Target, the Cro/C1-type helix-turn-helix domain profile from Eubacteriales: MGYKRNLKGLRVSKGFTQKEIAKLIHMSKVTYVKKENEKSSFTVYEALDLAKILGVSVESIFLGNK
Starting binder, a nanobody: QVQLQESGGGSVQAGGSLRLSCVASGSISNIHSMDWYRQAPGKQRELVAGIGFGGNKKYGDFVKGRFTISRDNAKNTVYLQMDSLKPEDTAVYYCAAIQLLGGPLTREYWGHGTQVTVSS

Backbone model:
Amino acid sequence: MGYKRNLKGLRVSKGFTQKEIAKLIHMSKVTYVKKENEKSSFTVYEALDLAKILGVSVESIFLGNK
Amino acid sequence: QVQLQESGGGSVQAGGSLRLSCVASGSISNIHSMDWYRQAPGKQRELVAGIGFGGNKKYGDFVKGRFTISRDNAKNTVYLQMDSLKPEDTAVYYCAAIQLLGGPLTREYWGHGTQVTVSS
């Protein structure tokens, strides 16, 4: 039920490195990597920014529709 | 192209307050972040506060709760409420915006800056 595989897949398919996304949401690369790997949680506001950056819905990222 | 126009700068005594505004105009589709930076003479430009389209906020460590960033996406405007101002907050404050162009491609825009002067 986790989002890790889906989020990684979306990020890579859209052409982003982890560093590039982290910069866009004002997050360190280390922190982003932890959150992408489900070692810590995104806040709602971070999730909304991430969806905007990736050009998809929050549901597409986090509800495992993949 | 995106144009950014800052307003609300000025002079204030230590302990005072100012509210900065920045309006984005032009080709404003897909603006993600709208941020405030500052630069004092002889210092590097530093992030004061940033806010993403979804509302995620970040503050520079020196802010320590004294400033609040907010955004009105309908007006393409970002605000910086600055309270408990100190002389070390004296700087030119710049509005910046990141426009998403597709995938990792972005374009960065900067305003002309507004002077904030805090006297002791």

Helix-turn-helix domains are best known for binding DNA. This nanobody, numbered sequentially along its chain, is modelled against a patch made of target helix residues Lys14, Lys23, Leu24, Ile25, Tyr45, Glu46, Leu48, Asp49, Lys52 and Ile53, with Gly15, Phe16 and His26 in loops. The patch mixes greasy surface with charge of both signs.

In the starting model, three binder loops share the work. In CDR1, His32 hydrogen-bonds to the backbone of target Leu24 and rests against Asp49 and Ile53, while Asp35 hydrogen-bonds to His26. In CDR2, Phe53 lies on Lys52, the backbone of Gly54 bonds to Asp49, Asn56 bonds to the backbone of Ile25 and touches Tyr45 and Glu46, and Lys58 meets His26. In CDR3, Leu100 covers Lys52, Pro104 sits on Gly15 and Phe16, and Thr106 meets Leu24.

Both the structures and the verdicts below are computed; no binding was measured. Each design changes the parent, meaning the best design so far.

Problem: In the parent, CDR1 takes Ser33 to Pro and CDR2 takes Gly54 to Asp. How does the interface respond?

Solution: The pair is predicted to be strongly harmful, so the parent stays. Ser33 had only a light contact with target His26, but Gly54 gave a backbone hydrogen bond to Asp49. The model finds no reliable placement for the new side chains. An acid at 54 probably repels the acidic Asp49, though the proline may share the blame.

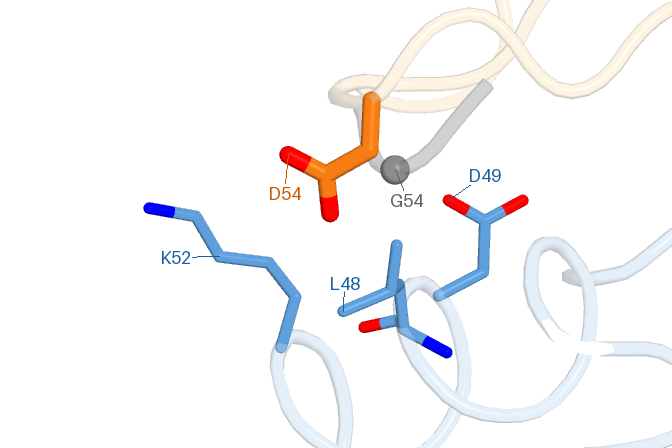
Gly54 to Asp on the binder, near target Leu48, Asp49 and Lys52, with the old side chain gray, the new one orange and the target blue. Each close-up shows one of several predicted models, with close polar atoms joined by dashes; only those that persist from model to model count as bonds in the text.

Problem: His32 to Met in CDR1 comes with Gly103 to Ser in CDR3. What does a flexible, greasy side chain do at 32?

Solution: This design is predicted to be harmful, and the parent is kept. Met32 touches target Lys52 and Ile53 but gives up the hydrogen bond to Leu24's backbone and the contact with Asp49. Ser103 gains contacts with Lys14 and Phe16 and a bond to Ile53's backbone, and Ser33 bonds to His26. Elsewhere, Asn56, Leu100 and Thr106 lose packing. The new bonds apparently do not repay the losses.

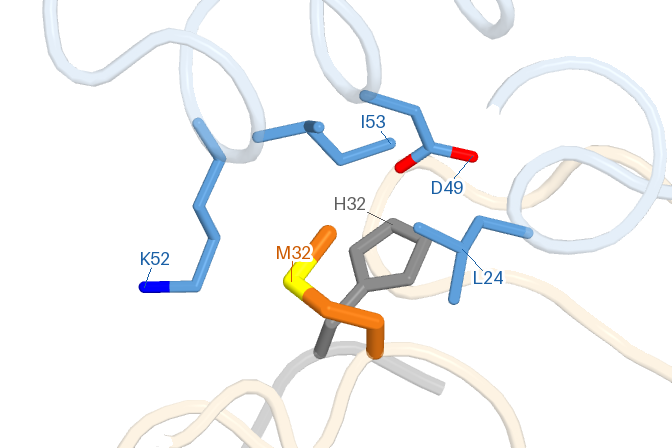
His32 to Met on the binder, near target Leu24, Asp49, Lys52 and Ile53.

Problem: Two CDR3 residues change together: Leu100 to Phe and Pro104 to Ile. Does more greasy bulk suit this loop?

Solution: The double replacement is predicted to be strongly harmful; the parent stands. Leu100 had covered target Lys52, and Pro104 had sat on Gly15 and Phe16. Neither new side chain is placed with confidence. The added size may not fit, but the model cannot say which change matters more.

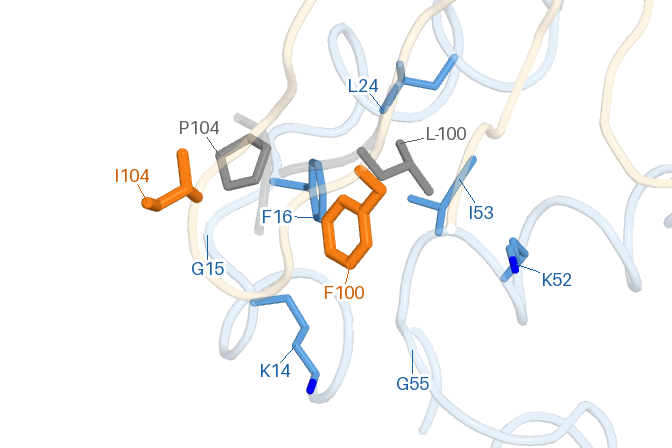
Leu100 to Phe and Pro104 to Ile on the binder, near target Lys14, Gly15, Phe16, Lys52 and Ile53.

Problem: In CDR2, Phe53 shrinks to Ala while Lys58 becomes Leu. How much does the ring at 53 matter?

Solution: Predicted to be harmful, the pair is set aside. Phe53 had lain on target Lys52; Ala53 makes only slight contact there and with Asp49. Leu58 still meets His26, as Lys58 did. Gly55 gains a backbone bond to Asp49, but Leu100 and Thr106 lose their contacts with Lys52 and Leu24. Loss of the aromatic surface is a likely cause, though not an isolated one.

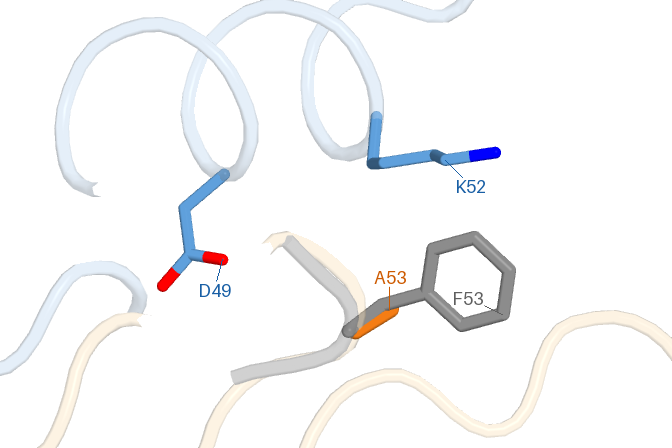
Phe53 to Ala on the binder, near target Asp49 and Lys52.

Problem: CDR3 changes at Leu100 to Val and Gly103 to Phe. One side chain gets smaller, and a large one appears where there was none.

Solution: The result is predicted to be strongly harmful, leaving the parent in place. Leu100 had packed against target Lys52, while Gly103 only grazed Lys14 and Phe16. No trustworthy position emerges for either replacement. A bulky ring at 103 may crowd the loop, but the shortened residue at 100 could contribute too.

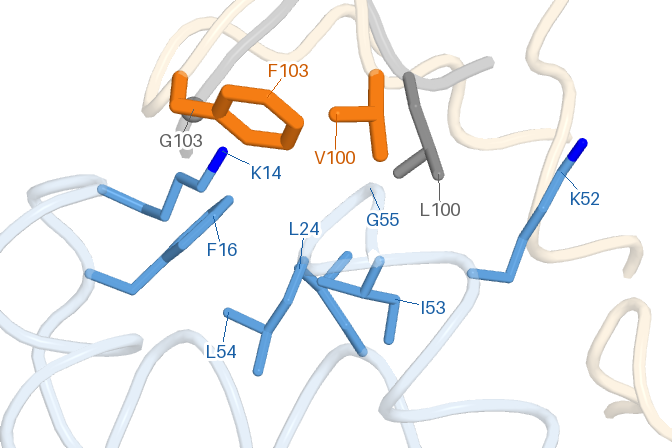
Gly103 to Phe and Leu100 to Val on the binder, near target Lys14, Phe16, Lys52 and Ile53.

Problem: Asp35 to Gln in CDR1 joins Gly55 to Leu in CDR2. Can a neutral side chain stand in for the acid?

Solution: This design is predicted to be harmful and is not carried forward. Asp35 had hydrogen-bonded to target His26; Gly55 had only faint contact with Tyr45 and Asp49. Neither new residue has a dependable modelled position. Losing the negative charge beside His26 may hurt, but the larger residue at 55 is an equally open explanation.

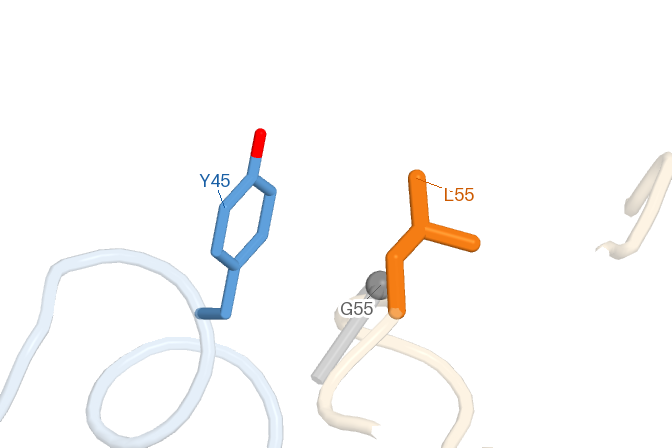
Gly55 to Leu on the binder, near target Tyr45.

Problem: Gly52 to Ala in CDR2 is paired with Pro104 to Leu in CDR3. What happens with a small addition in one loop and a greasy exchange in the other?

Solution: Together they are predicted to be strongly harmful, and the parent is unchanged. Gly52 had merely brushed target Asp49, whereas Pro104 packed on Gly15 and Phe16. The new contacts cannot be read with confidence, so the contacts do not explain the result or divide the blame.

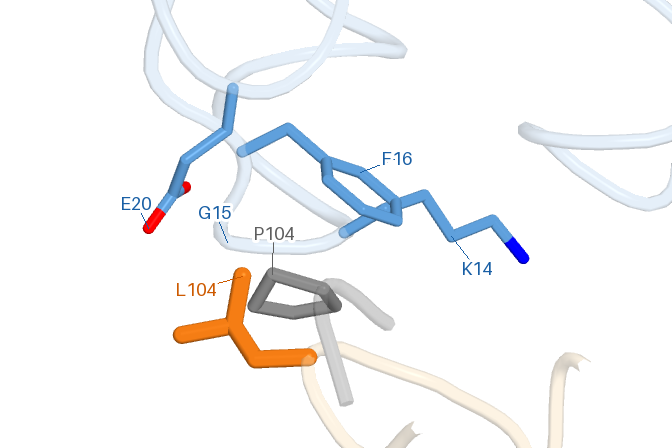
Pro104 to Leu on the binder, near target Lys14, Gly15, Phe16 and Glu20.

Problem: His32 becomes Phe in CDR1, and Gly54 becomes Ser in CDR2. What do an aromatic ring and a small hydroxyl offer?

Solution: The pair is predicted to be helpful and becomes the new parent. Phe32 loses the bond to target Leu24's backbone but spreads over Leu24, Ile25, Asp49, Lys52 and Ile53. Ser54 keeps the backbone bond to Asp49 and adds side-chain bonds to Asp49 and to Tyr45's backbone, plus packing on Tyr45 and Leu48. Leu47 gains contact with His26, and Phe53 a backbone bond to Asp49; Asn56 and Thr106 lose some contacts. Greasy surface at 32 and polarity at 54 plausibly both suit the site.

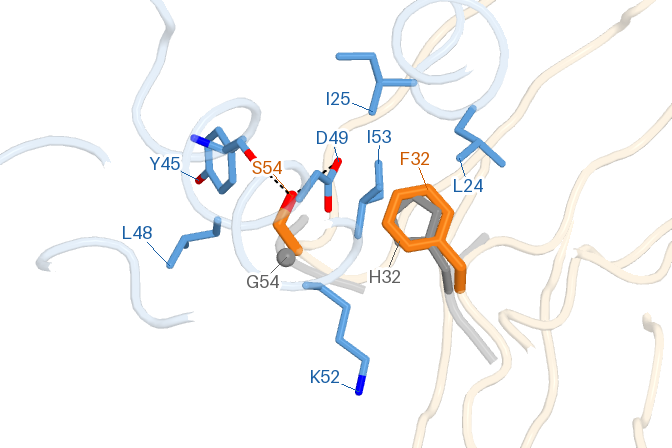
His32 to Phe and Gly54 to Ser on the binder, near target Leu24, Ile25, Tyr45, Leu48, Asp49, Lys52 and Ile53.

Problem: With Phe32 and Ser54 in place, Phe53 changes to Trp in CDR2 and Ile98 to Val in CDR3. Is a bigger ring at 53 of use?

Solution: It is predicted to be helpful as a pair, and both changes are carried forward. Trp53 keeps the packing on target Lys52 and the backbone bond to Asp49, and adds contact with Leu48. Val98 touches Leu24 as lightly as Ile98 did. The wider aromatic surface is therefore the likelier source of the gain.

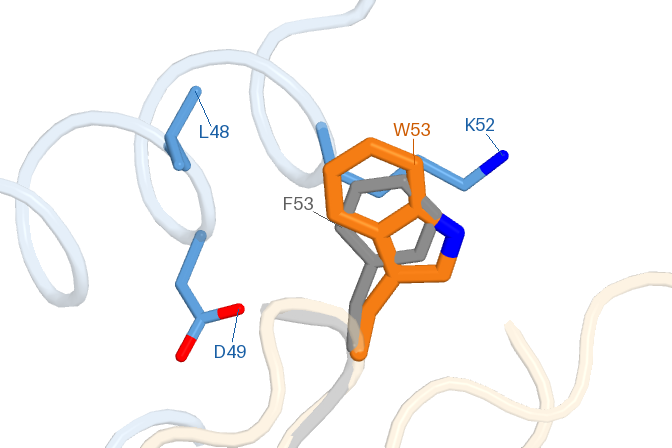
Phe53 to Trp on the binder, near target Leu48, Asp49 and Lys52.

Problem: Trp53 returns to Phe, and Ser54 becomes Thr, which keeps the hydroxyl but adds a methyl group. Does CDR2 tolerate this?

Solution: The combination is predicted to be strongly harmful, so Trp53 and Ser54 remain. Phe53 keeps target Lys52 but loses Leu48 and the backbone bond to Asp49. Thr54 retains both bonds to Asp49 and packs on Leu48, yet loses its bond and packing at Tyr45. Asn56 gains a bond to Asp49. Reduced aromatic surface at 53 may contribute, but the contacts do not fully account for so large a drop.

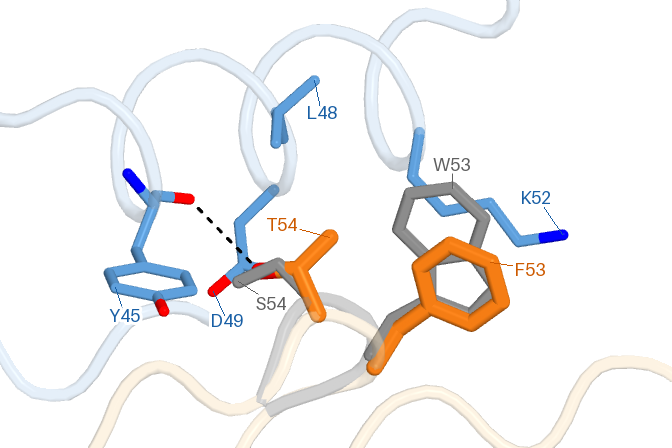
Ser54 to Thr and Trp53 to Phe on the binder, near target Tyr45, Leu48, Asp49 and Lys52.

Problem: Asp35 to Gly removes a charge in CDR1, while Gly103 to Asp adds one in CDR3. Is this an even trade?

Solution: The exchange is predicted to be strongly harmful and is dropped. Asp35 had both bonded to and packed on target His26; Gly35 holds no steady contact. Asp103 gains a salt bridge with Lys14 and packs on it and Phe16. That new charge pairing evidently does not rescue the design, which suggests the contact at His26 matters.

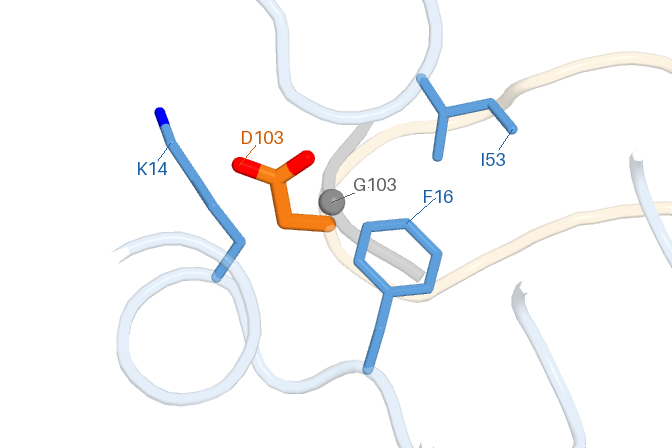
Gly103 to Asp on the binder, near target Lys14, Phe16 and Ile53.

Problem: Trp53 to His in CDR2 accompanies Thr106 to Val in CDR3. Will a smaller, more polar ring serve at 53?

Solution: This design is predicted to be harmful, and the parent holds. His53 still packs on target Lys52 but loses Leu48 and the backbone bond to Asp49. Val106 packs on Leu24 more fully than Thr106 did. The reduced surface at 53 is the likelier problem, although the two changes are not separated.

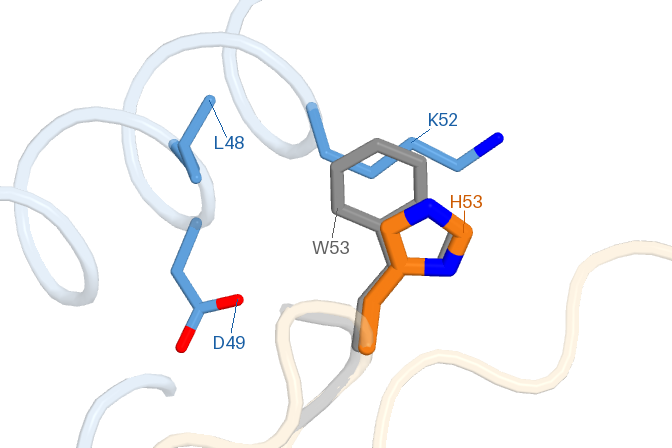
Trp53 to His on the binder, near target Leu48, Asp49 and Lys52.

Problem: Phe32 to Met in CDR1 meets Asn56 to His in CDR2. Can Met match the ring at 32 in this newer parent?

Solution: The two are predicted to be harmful and go no further. Met32 keeps target Lys52 and Ile53 but loses Leu24, Ile25 and Asp49, while His56 packs on Tyr45 just as Asn56 did. Asn30 gains a bond to Lys52, and Leu100 reaches Phe16 and Ile53. Against that, Leu47 loses His26, Trp53 its backbone bond to Asp49, and Lys58 its salt bridge with Glu46. The narrower coverage by Met is a reasonable suspect.

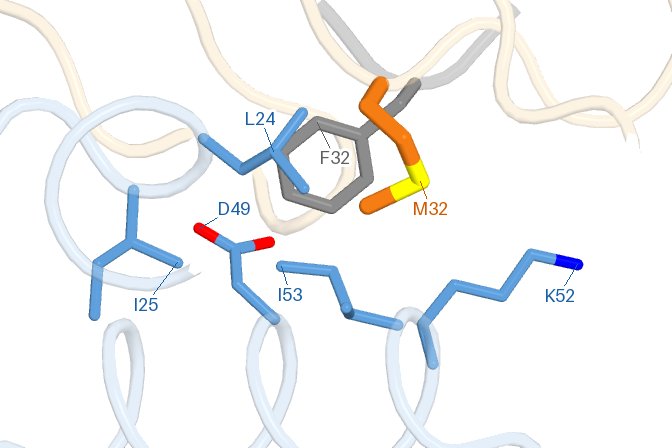
Phe32 to Met on the binder, near target Leu24, Ile25, Asp49, Lys52 and Ile53.

Problem: Gly52 to Ala in CDR2 appears with Pro104 to Asn in CDR3. What can a polar side chain do at 104?

Solution: The pair is predicted to be helpful and supplies the new parent. Asn104 still packs on target Gly15 and Phe16, and adds a backbone-to-backbone bond with Lys14 and a side-chain bond to Gly15's backbone. Ala52 brushes Asp49 as Gly52 did. Val98 now packs on Leu24, though Trp53 loses its backbone bond to Asp49. Asn's hydrogen-bonding ability probably drives the gain.

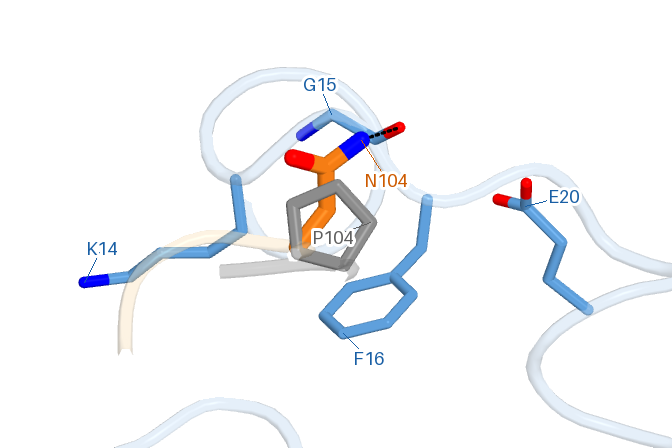
Pro104 to Asn on the binder, near target Lys14, Gly15, Phe16 and Glu20.

Problem: Late in CDR3, Thr106 becomes Leu and Glu108 becomes Asp. Does the acid still work when it is one carbon shorter?

Solution: These changes are predicted to be harmful, so Thr106 and Glu108 stay. Leu106 packs on target Leu24, as Thr106 did. Glu108 had formed a salt bridge with Lys23, whereas Asp108 has no steady contact. The shorter side chain may fail to reach the lysine, though the change at 106 is not ruled out.

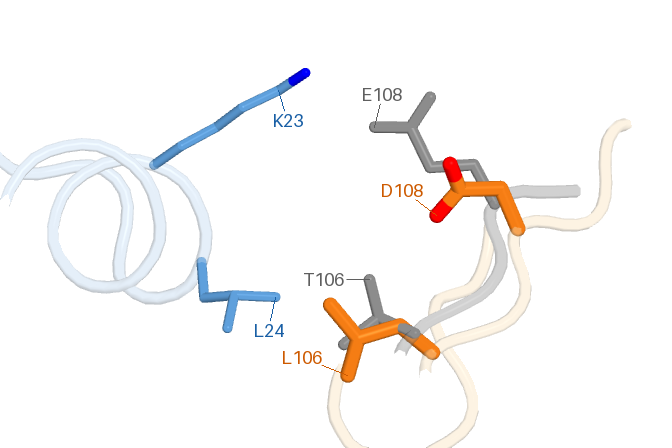
Thr106 to Leu and Glu108 to Asp on the binder, near target Lys23 and Leu24.

Problem: Phe32 to Leu in CDR1 is joined by Leu100 to Phe in CDR3. Does it matter which loop carries the ring?

Solution: The swap is predicted to be strongly harmful, and the parent survives. Phe32 had covered target Leu24, Ile25, Asp49, Lys52 and Ile53, and Leu100 had packed on Lys52. Neither replacement settles into a reliable position. Loss of the ring at 32 may matter, but Phe100 cannot be excluded.

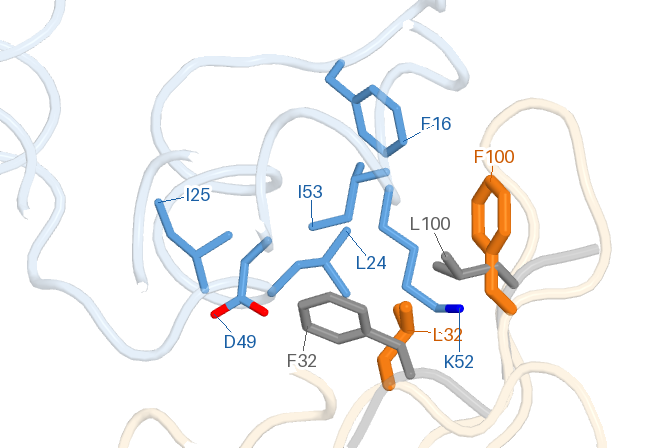
Phe32 to Leu and Leu100 to Phe on the binder, near target Phe16, Leu24, Ile25, Asp49, Lys52 and Ile53.

The best design overall is the parent carrying Phe32, Ala52, Trp53, Ser54, Val98 and Asn104. It is predicted to be far better than the start, with a confidently modelled interface.

Final binder: QVQLQESGGGSVQAGGSLRLSCVASGSISNIFSMDWYRQAPGKQRELVAGIAWSGNKKYGDFVKGRFTISRDNAKNTVYLQMDSLKPEDTAVYYCAAVQLLGGNLTREYWGHGTQVTVSS

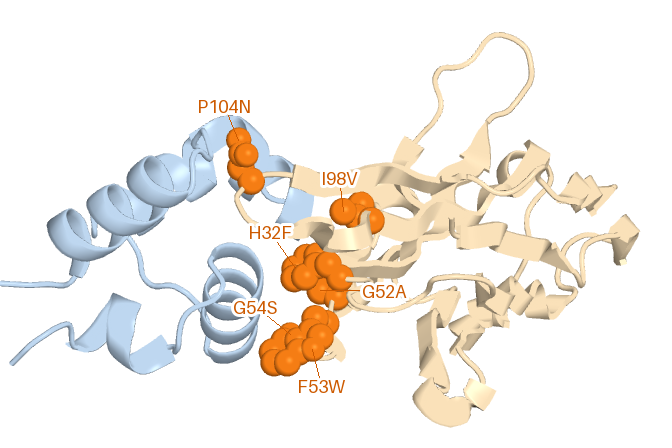
The whole final complex, with the target pale blue, the binder pale orange and side chains that differ from the start as orange spheres.

What does this target want from a binder? At 32, the predictions favor Phe, whose ring covers Leu24, Ile25, Asp49, Lys52 and Ile53; designs with Met or Leu there fare worse. At 53 they favor Trp over Lys52 and Leu48, with Phe, His and Ala all appearing in weaker designs. At 54 they favor Ser, small and polar, beside Tyr45 and Asp49; Asp and Thr both come in strongly harmful pairs. At 104 they favor Asn, which can bond near Lys14 and Gly15, over the greasy Ile and Leu.

Other positions look best left alone, with less certainty because their changes always came in pairs. Keep the acid Asp35 for His26, Glu108 for Lys23, and Leu100 for Lys52. Gly103 has no successful replacement, even when Asp there forms a salt bridge. Ala at 52 appears in both a harmful and a helpful pair, so its own effect is unclear. The broader caution is to avoid trading aromatic cover at 32 or 53 for smaller side chains, and not to assume that one new bond or charge pair will repay contacts lost elsewhere.